# A nanobody against the helical face of ribosomal protein uL22

The surface we are looking at is mostly helix. At one side it offers a histidine and a phenylalanine, through the middle runs a helix bearing an arginine and several hydrophobic side chains, and beside that lies a loop with neighbouring threonines. It belongs to our target, the bacterial large ribosomal subunit protein uL22.

Here is the target: MESQAKSRFLRTSPLKMRRVLNQIKGQNVELALNYLHFSPKRSADFIEKALRSAVANFFESYEGKKITTHDLYIKHVRVDGGPALRRFRPMSMGRVGRIRRRTSHLTIVIEDKVKE

And here is the starting nanobody: EVQLVESGGGVVQPGRSLRLSCAASGFNISVFAMHWVRQAPGKGLEWIGNIDYKGKTNYNPSLKSLVTISRDDSTNTLYLQMNSLRAEDTAIYYCARDTIGEGRDPSDLRALDYWGKGTLVTVSS

Predicted starting complex, target first:
């Protein structure tokens, strides 16, 4: 059994997201939550919220009593680039620089590994 | 290994207050939502309330004025303060762990993955 969660328009770059996701892909959900919860990185907060949503979705459809969060694993993680946000900041000597703030779309898929 | 051990139960007179503890081991209590649930003799499970991973509390509306849930992250311990106890509060009190912290009905007990053995509270004169 699988479930997923998607988060769109996250105000962090796909590169920053992937650095954190690489630490948790394929891992047990409980271990991943512990890692994400104590990480100081902004991307970890977005990923934690998405992972918790995927767990909620799993148990909304799961009707048994056999499976716990110990039995859940991160099957697939995907980050797509979202729209860029354009920002201006002062540069030296009165110049205004243009900066591009990237956004991300995150998909997390979890699965149980309990044989039915 | 995840363990939850309730304590503080016993016989108490009506109108008194009682504080229950739930010592957690094998995980960090701050990562999960934690719940209190009770079962009166011959009855089903009744959700009392929870504290989510962000520290927000939610209570069963029928009990809200009588109970307070808190936690101490440094001792990894969950607490239930009960005031103005009544004979109908006689029950086995359980603490339970929930990894679903947001986006669902917090009183839905199906997602509670680990339960303590419970502590008996008897309210009698």
């Amino acid at each position: 059994m699988e479930s997923q969660a998607k988060s769109r328009f996250l105000r962090t770059s796909p590169l920053k997201m992937r650095r954190v996701l690489n630490q948790i892909k394929g891992q047990n959900v409980e271990l991943a939550l512990n890692y994400l919860h104590f990480s100081p990185k902004r991307s970890a907060d977005f990923i934690e919220k998405a992972l918790r949503s995927a767990v909620a979705n799993f148990f909304e459809s799961y009707e048994g009593k056999k499976i716990t969060t110990h039995d859940l694993y991160i099957k697939h993680v995907r980050v797509d680039g979202g729209p860029a946000l354009r920002r201006f900041r002062p540069m030296s000597m009165g110049r205004v620089g243009r900066i591009r703030r990237r956004t991300s779309h995150l998909t997390i898929v979890i699965e149980d590994k309990v044989k039915e | 290994e995840v363990q939850l051990v309730e304590s503080g139960g016993g016989v108490v007179q009506p109108g008194r207050s009682l504080r229950l503890s739930c010592a957690a081991s094998g995980f960090n209590i701050s990562v999960f939502a934690m719940h209190w649930v009770r079962q009166a003799p011959g009855k089903g499970l009744e959700w009392i309330g929870n504290i989510d991973y962000k520290g927000k509390t939610n209570y069963n509306p029928s009990l809200k004025s009588l109970v307070t849930i808190s936690r101490d992250d440094s001792t990894n311990t969950l607490y239930l303060q009960m005031n103005s106890l009544r004979a109908e509060d006689t029950a086995i009190y359980y603490c339970a762990r929930d990894t679903i912290g947001e986006g669902r009905d917090p009183s839905d007990l199906r997602a509670l993955d680990y339960w303590g053995k419970g502590t008996l509270v008897t309210v009698s004169s």

Every structure and binding effect we discuss is computed, and none is measured. Residues are numbered sequentially along each chain, without an antibody numbering scheme. Each design is made from, and compared with, the best so far, which we call the parent.

## CDR3 and the central helix

We begin with isoleucine in place of both Thr99 and Glu102 in the binder's CDR3, and the design outperforms its parent in silico. Both old residues only graze the target, whereas Ile99 rests against the target's Thr69 and Ile102 against its Arg52. The binder's Ser30 also gains a hydrogen bond to the target's His37. Added packing plausibly helps, though we cannot divide the credit. Both substitutions carry forward.

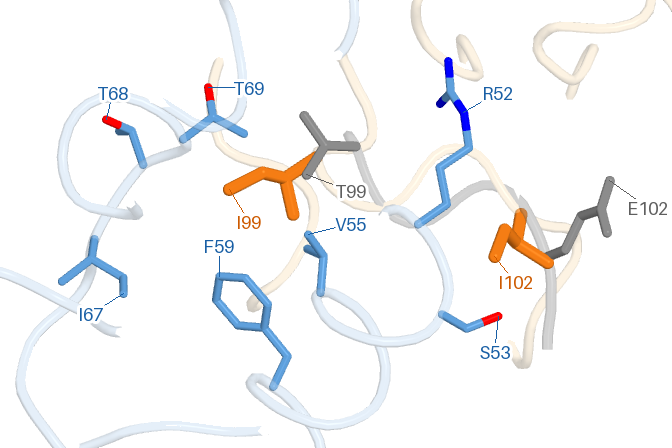
Isoleucine in place of Thr99 and Glu102, with old side chains gray, new ones orange, and target residues including Arg52 and Thr69 blue. These views use one predicted model apiece and draw its polar contacts as dashes; the discussion ignores those that don't recur across predictions.

## CDR1 and the aromatic patch

Now take asparagine in place of Phe27, tyrosine in place of Asn28 and leucine in place of Ser30. This design is predicted to bind far worse. In the parent, Asn28 lies against the target's Phe38 and Ser30 hydrogen-bonds to its His37. The variant cannot be placed reliably on the target, so we have no new contacts to interpret. We keep the parent.

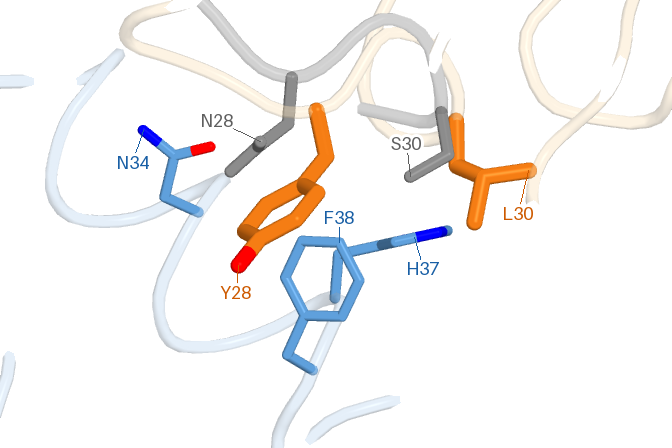
Leucine in place of Ser30 and tyrosine in place of Asn28, beside the target's Asn34, His37 and Phe38.

## Around the target's Arg52 and Phe59

With phenylalanine in place of Ile100, the binder underperforms in silico. Isoleucine touches the target's Ala56 and Phe59, and the ring reaches Val55 as well. So wider contact brings no benefit here, perhaps because a bulky group is hard to fit between loop and helix.

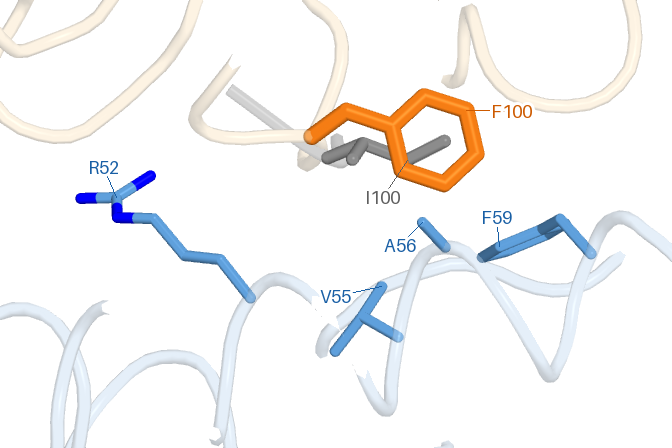
Phenylalanine in place of Ile100, with the target's Arg52, Val55, Ala56 and Phe59.

Valine in place of Phe32, together with lysine in place of Arg110, is inferior by the score. Lys110 hydrogen-bonds to the backbone of the target's Phe59, which the arginine only brushes. But Val32 gives up the ring's contact with the target's Glu30, and the binder's Ser30 loses a hydrogen bond. Those losses may outweigh the gains, which include some extra CDR3 packing.

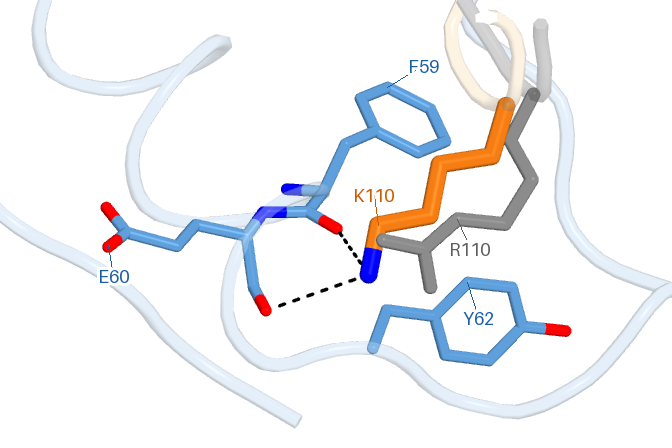
Lysine in place of Arg110, near the target's Phe59, Glu60 and Tyr62.

Next comes glycine in place of Ile100, and this design is predicted to bind better. The side chain's packing against the target's Ala56 and Phe59 disappears, but the backbones of the binder's Gly100 and Ile102 now hydrogen-bond to the target's Arg52. A likely reading is that glycine, small and flexible, lets the main chain approach the helix where isoleucine and phenylalanine hold it away. Although the binder's Ser30 and Ile99 give up some contact, this becomes the parent.

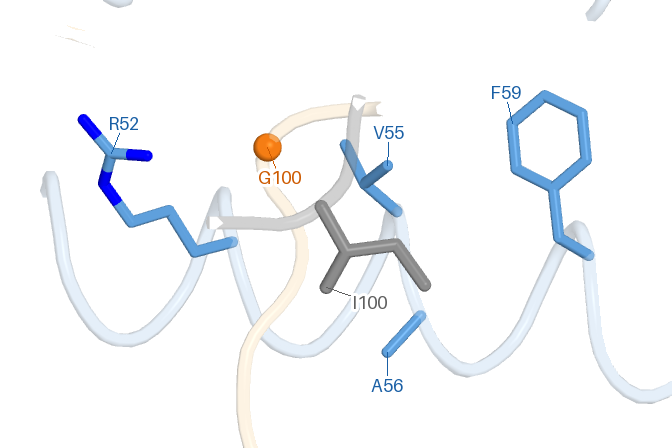
Glycine in place of Ile100, with the target's Arg52, Val55, Ala56 and Phe59.

Consider asparagine in place of both Ile99 and Gly103, with glycine in place of Ser107. The combination is superior by the score. Ile99 lies against the target's Val55 and Phe59, while Asn99 keeps Phe59 and adds a backbone hydrogen bond to Thr69. Nearby, the binder's Tyr114 gains a hydrogen bond to the target's Thr68, as the binder's Arg97 loses one to Thr69. Positions 103 and 107 make no lasting contact before or after, so any effect there is presumably through loop shape. All three substitutions carry forward.

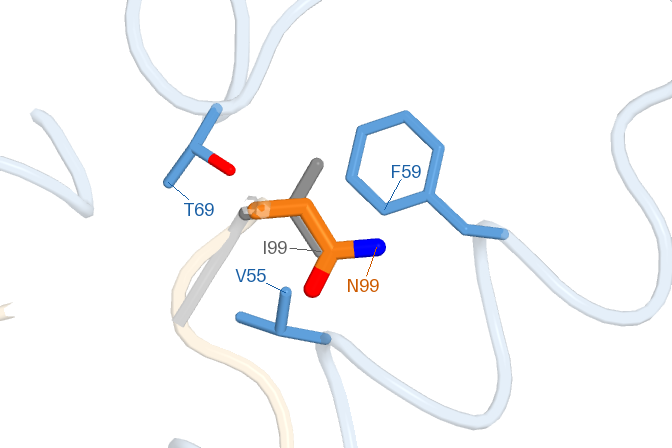
Asparagine in place of Ile99, among the target's Val55, Phe59 and Thr69.

Isoleucine in place of Ser30 and leucine in place of Asn99 give a design that underperforms in silico by a wide margin. Ile30 packs against the target's His37 and Phe38 but cannot make serine's side-chain hydrogen bond. Leu99 trades the target's Phe59 and Thr69 for its Ile67 and Thr68. Both positions exchange a polar interaction for hydrophobic contact, and either exchange could be costly.

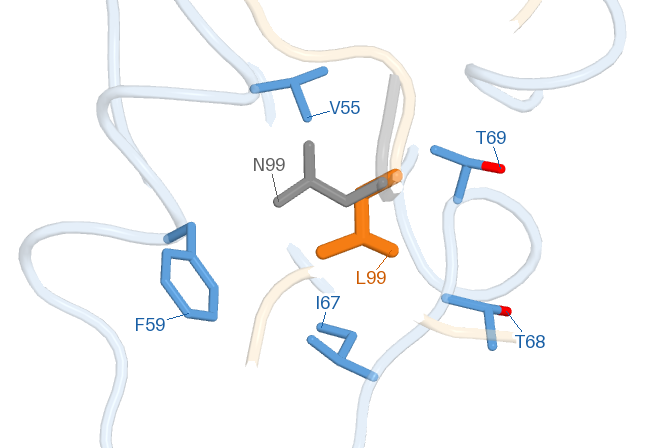
Leucine in place of Asn99, with the target's Phe59, Ile67, Thr68 and Thr69.

Now we put tyrosine in place of Gly101, lysine in place of Arg104 and asparagine in place of Asp113. Predicted binding is far worse. Tyr101 gains contact with the target's Ala56, and position 113 stays against its Thr68. Lys104, however, loses arginine's hydrogen bond to the target's Asn57 and salt bridge to its Glu60, and the binder's Ile102 comes away from Arg52. Positive charge alone may not replace arginine's forked head, or the tyrosine may displace the loop.

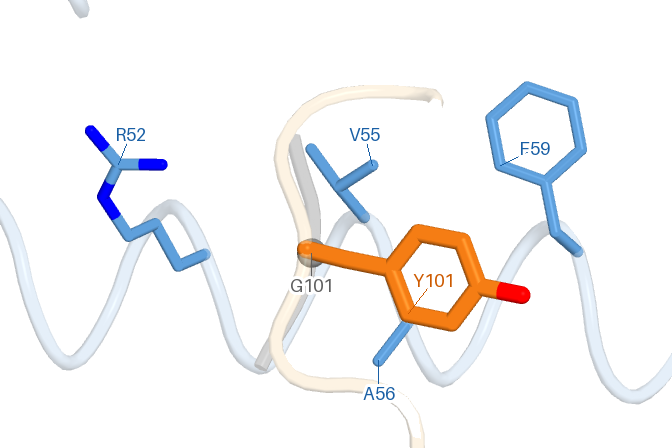
Tyrosine in place of Gly101, facing the target's Arg52, Val55, Ala56 and Phe59.

## Across CDR1 and CDR3

With isoleucine in place of both Val31 and Asn99, the design is far inferior by the score. Val31 nestles among the target's Leu33, Asn34, His37 and Phe38, whereas Ile31 loses Leu33 and Phe38, which suggests a snug site. Ile99 adds packing on the target's Val55 and moves its backbone hydrogen bond from Thr69 to Arg52, while the binder's Gly100 loses its own bond to that arginine.

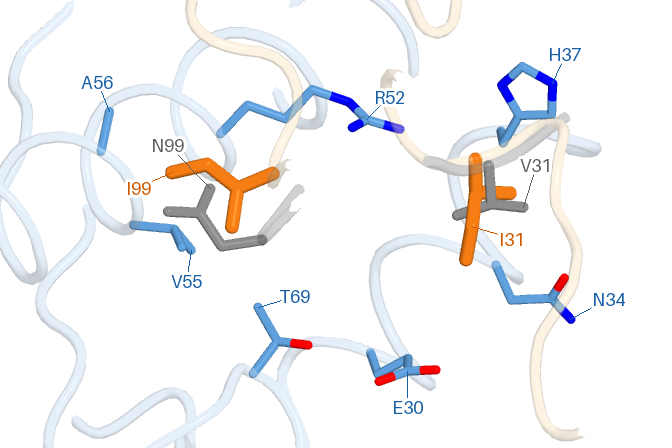
Isoleucine in place of Val31 and Asn99, with target residues including Asn34, His37, Arg52 and Val55.

Here we have valine in place of Asn28, isoleucine in place of Asn99 and serine in place of Asp113, and the design heavily underperforms in silico. Position 28 still meets the target's Phe38. Ile99 touches the target's Val55 and Thr69 without the backbone hydrogen bond, and the shorter Ser113 hardly reaches its Thr68. The binder's Tyr114 also lets go of Thr68, so a loosened hold on the threonine loop is a plausible cause.

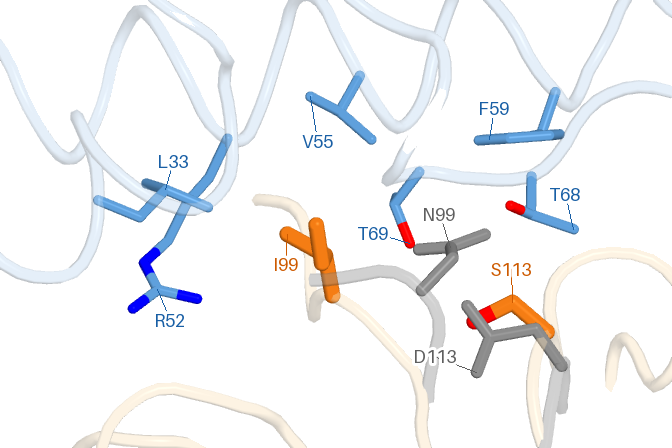
Isoleucine in place of Asn99 and serine in place of Asp113, near the target's Val55, Phe59, Thr68 and Thr69.

Take isoleucine in place of Val31, glycine in place of Ile102 and serine in place of Gly107. The result is predicted to bind much worse. Ile31 again loses the target's Leu33 and Phe38. Gly102 keeps neither isoleucine's packing on the target's Arg52 and Ser53 nor its backbone hydrogen bond, so that side chain may help seat the main chain. Position 107 stays clear of the target.

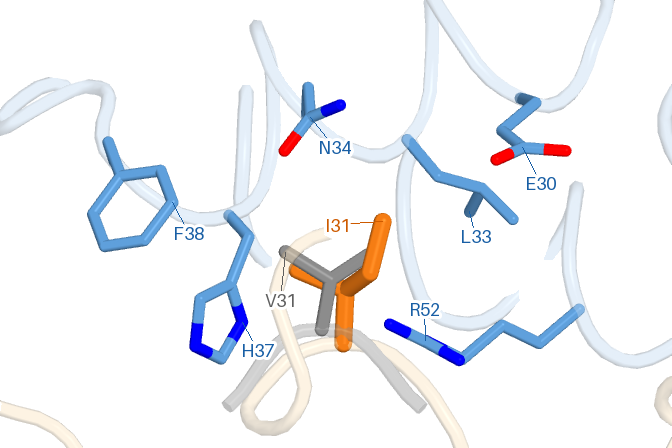
Isoleucine in place of Val31, with the target's Leu33, Asn34, His37, Phe38 and Arg52.

Lysine in place of Gly101, on its own, is inferior by the score. Glycine only skims the central helix, while lysine lies against the target's Phe59 and Glu60. Across the interface, though, the binder's Val31 loses the target's Asn34 and Phe38, and the binder's Tyr53 loses His37. A side chain here may shift the whole nanobody, buying local contact at a distant cost.

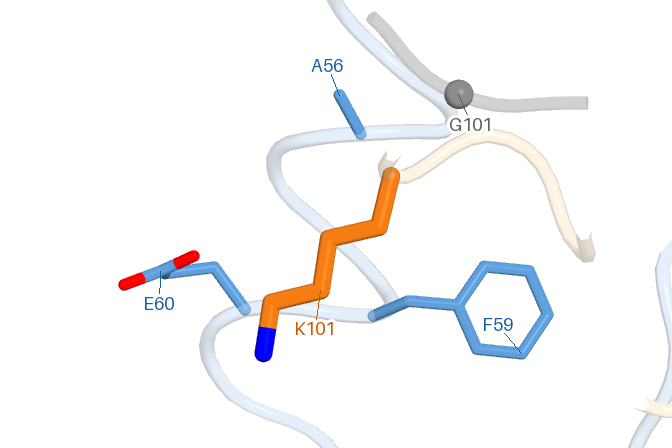
Lysine in place of Gly101, with the old binder laid onto the new pose, near the target's Ala56, Phe59 and Glu60.

## CDR1, CDR2 and the surface around the target's His37

Leucine in place of Phe32 underperforms in silico. The ring packs against the target's Glu30 and Leu33, which leucine only brushes, and the binder's Tyr114 loses its hydrogen bond to the target's Thr68. Together with the earlier valine, this suggests that the position needs the reach of a ring as well as hydrophobicity.

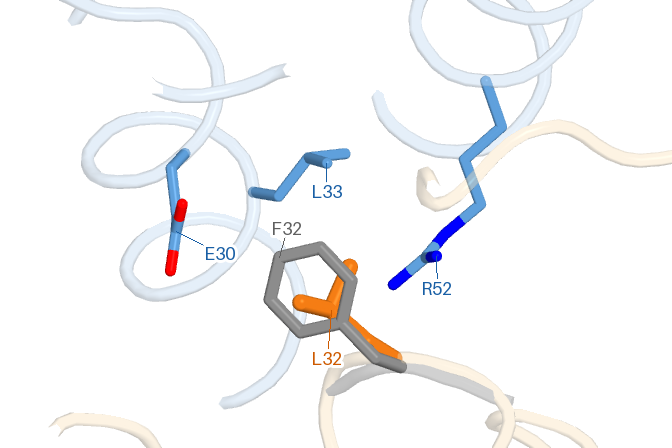
Leucine in place of Phe32, beside the target's Glu30, Leu33 and Arg52.

With isoleucine in place of Asn28, predicted binding is about the same. Either side chain rests on the target's Phe38, although the binder's Val31 now loses touch with that ring. Position 28 seems to accept a polar or a hydrophobic residue of this size, and the parent stays.

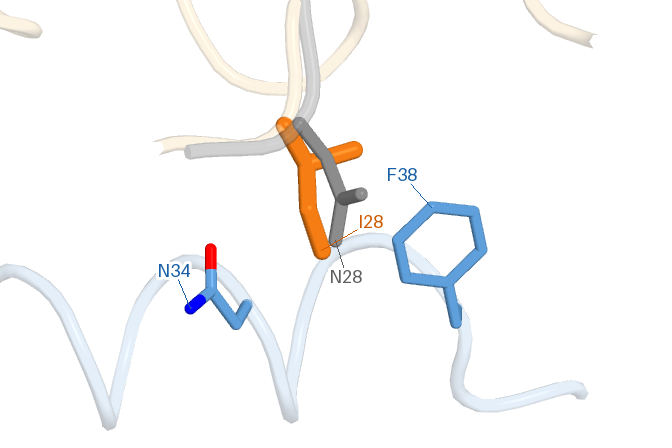
Isoleucine in place of Asn28, next to the target's Asn34 and Phe38.

Pair lysine in place of Ser30 with isoleucine in place of Val31, and the design is predicted to bind worse. Lys30 leans on the target's Phe38 but forfeits serine's hydrogen bonding to His37. Ile31 loses the target's Leu33, as it does each time we see it, and the binder's Tyr53 parts from His37. Either substitution could be responsible.

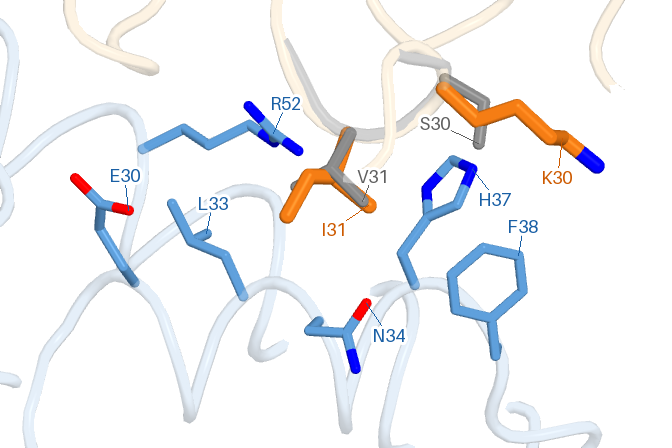
Isoleucine in place of Val31 and lysine in place of Ser30, with target residues including Leu33, His37 and Phe38.

Now consider tyrosine in place of both Asn28 and Gly101, with glutamate in place of Tyr53. By the score, this design is greatly inferior. Glu53 forms a salt bridge with the target's Arg52 but gives up the ring's packing on His37 and Glu48. Tyr28 adds contact with the target's Asn34, and Tyr101 hydrogen-bonds to its Glu60. Meanwhile the binder's Gly100 and Ile102 lose their backbone hydrogen bonds to Arg52, and the new contacts apparently cannot compensate.

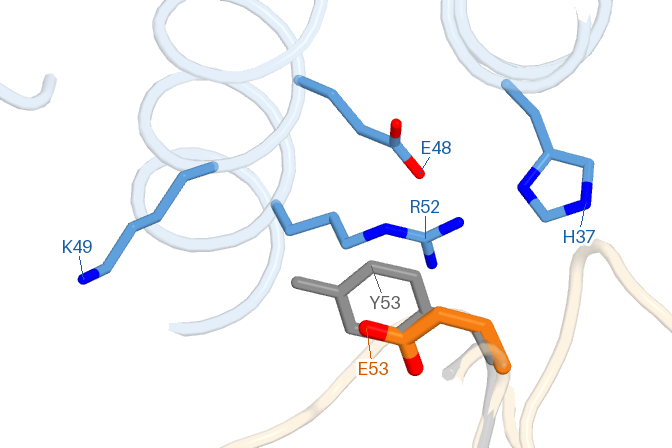
Glutamate in place of Tyr53, facing the target's His37, Glu48, Lys49 and Arg52.

## The whole interface

The best design is the sixth, which differs from the start by Asn99, Gly100, Ile102, Asn103 and Gly107, all in CDR3. It is predicted to bind far better than the starting nanobody, and its interface is modelled with confidence.

Here is its sequence: EVQLVESGGGVVQPGRSLRLSCAASGFNISVFAMHWVRQAPGKGLEWIGNIDYKGKTNYNPSLKSLVTISRDDSTNTLYLQMNSLRAEDTAIYYCARDNGGINRDPGDLRALDYWGKGTLVTVSS

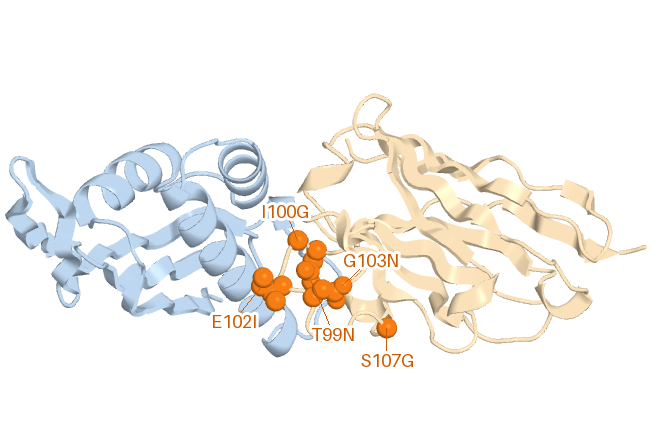
The whole final complex, with the target pale blue, the binder pale orange and the side chains that differ from the start as orange spheres.

So what does this target want? Along its central helix, the predictions favor a CDR3 whose backbone can hydrogen-bond to the target's Arg52. On the binder, that means glycine at 100 and 101, isoleucine at 102, and arginine at 104 to reach the target's Asn57 and Glu60. The binder's Asn99, Asp113 and Tyr114 hold the threonine loop, and its Arg97 pairs with the target's Glu30.

Around the target's His37 and Phe38, the predictions favor a binder with a small hydrogen-bonding serine at 30, a compact valine at 31 and aromatic rings at 32 and 53, with some freedom at 28. Only positions 28, 32, 100 and 101 are tested alone, so the other preferences are less certain. The predictions argue against bulk at 100 and 101, against a smaller side chain at 32, and against new side-chain contacts that cost the backbone its hydrogen bonds to the target's Arg52 and Thr69.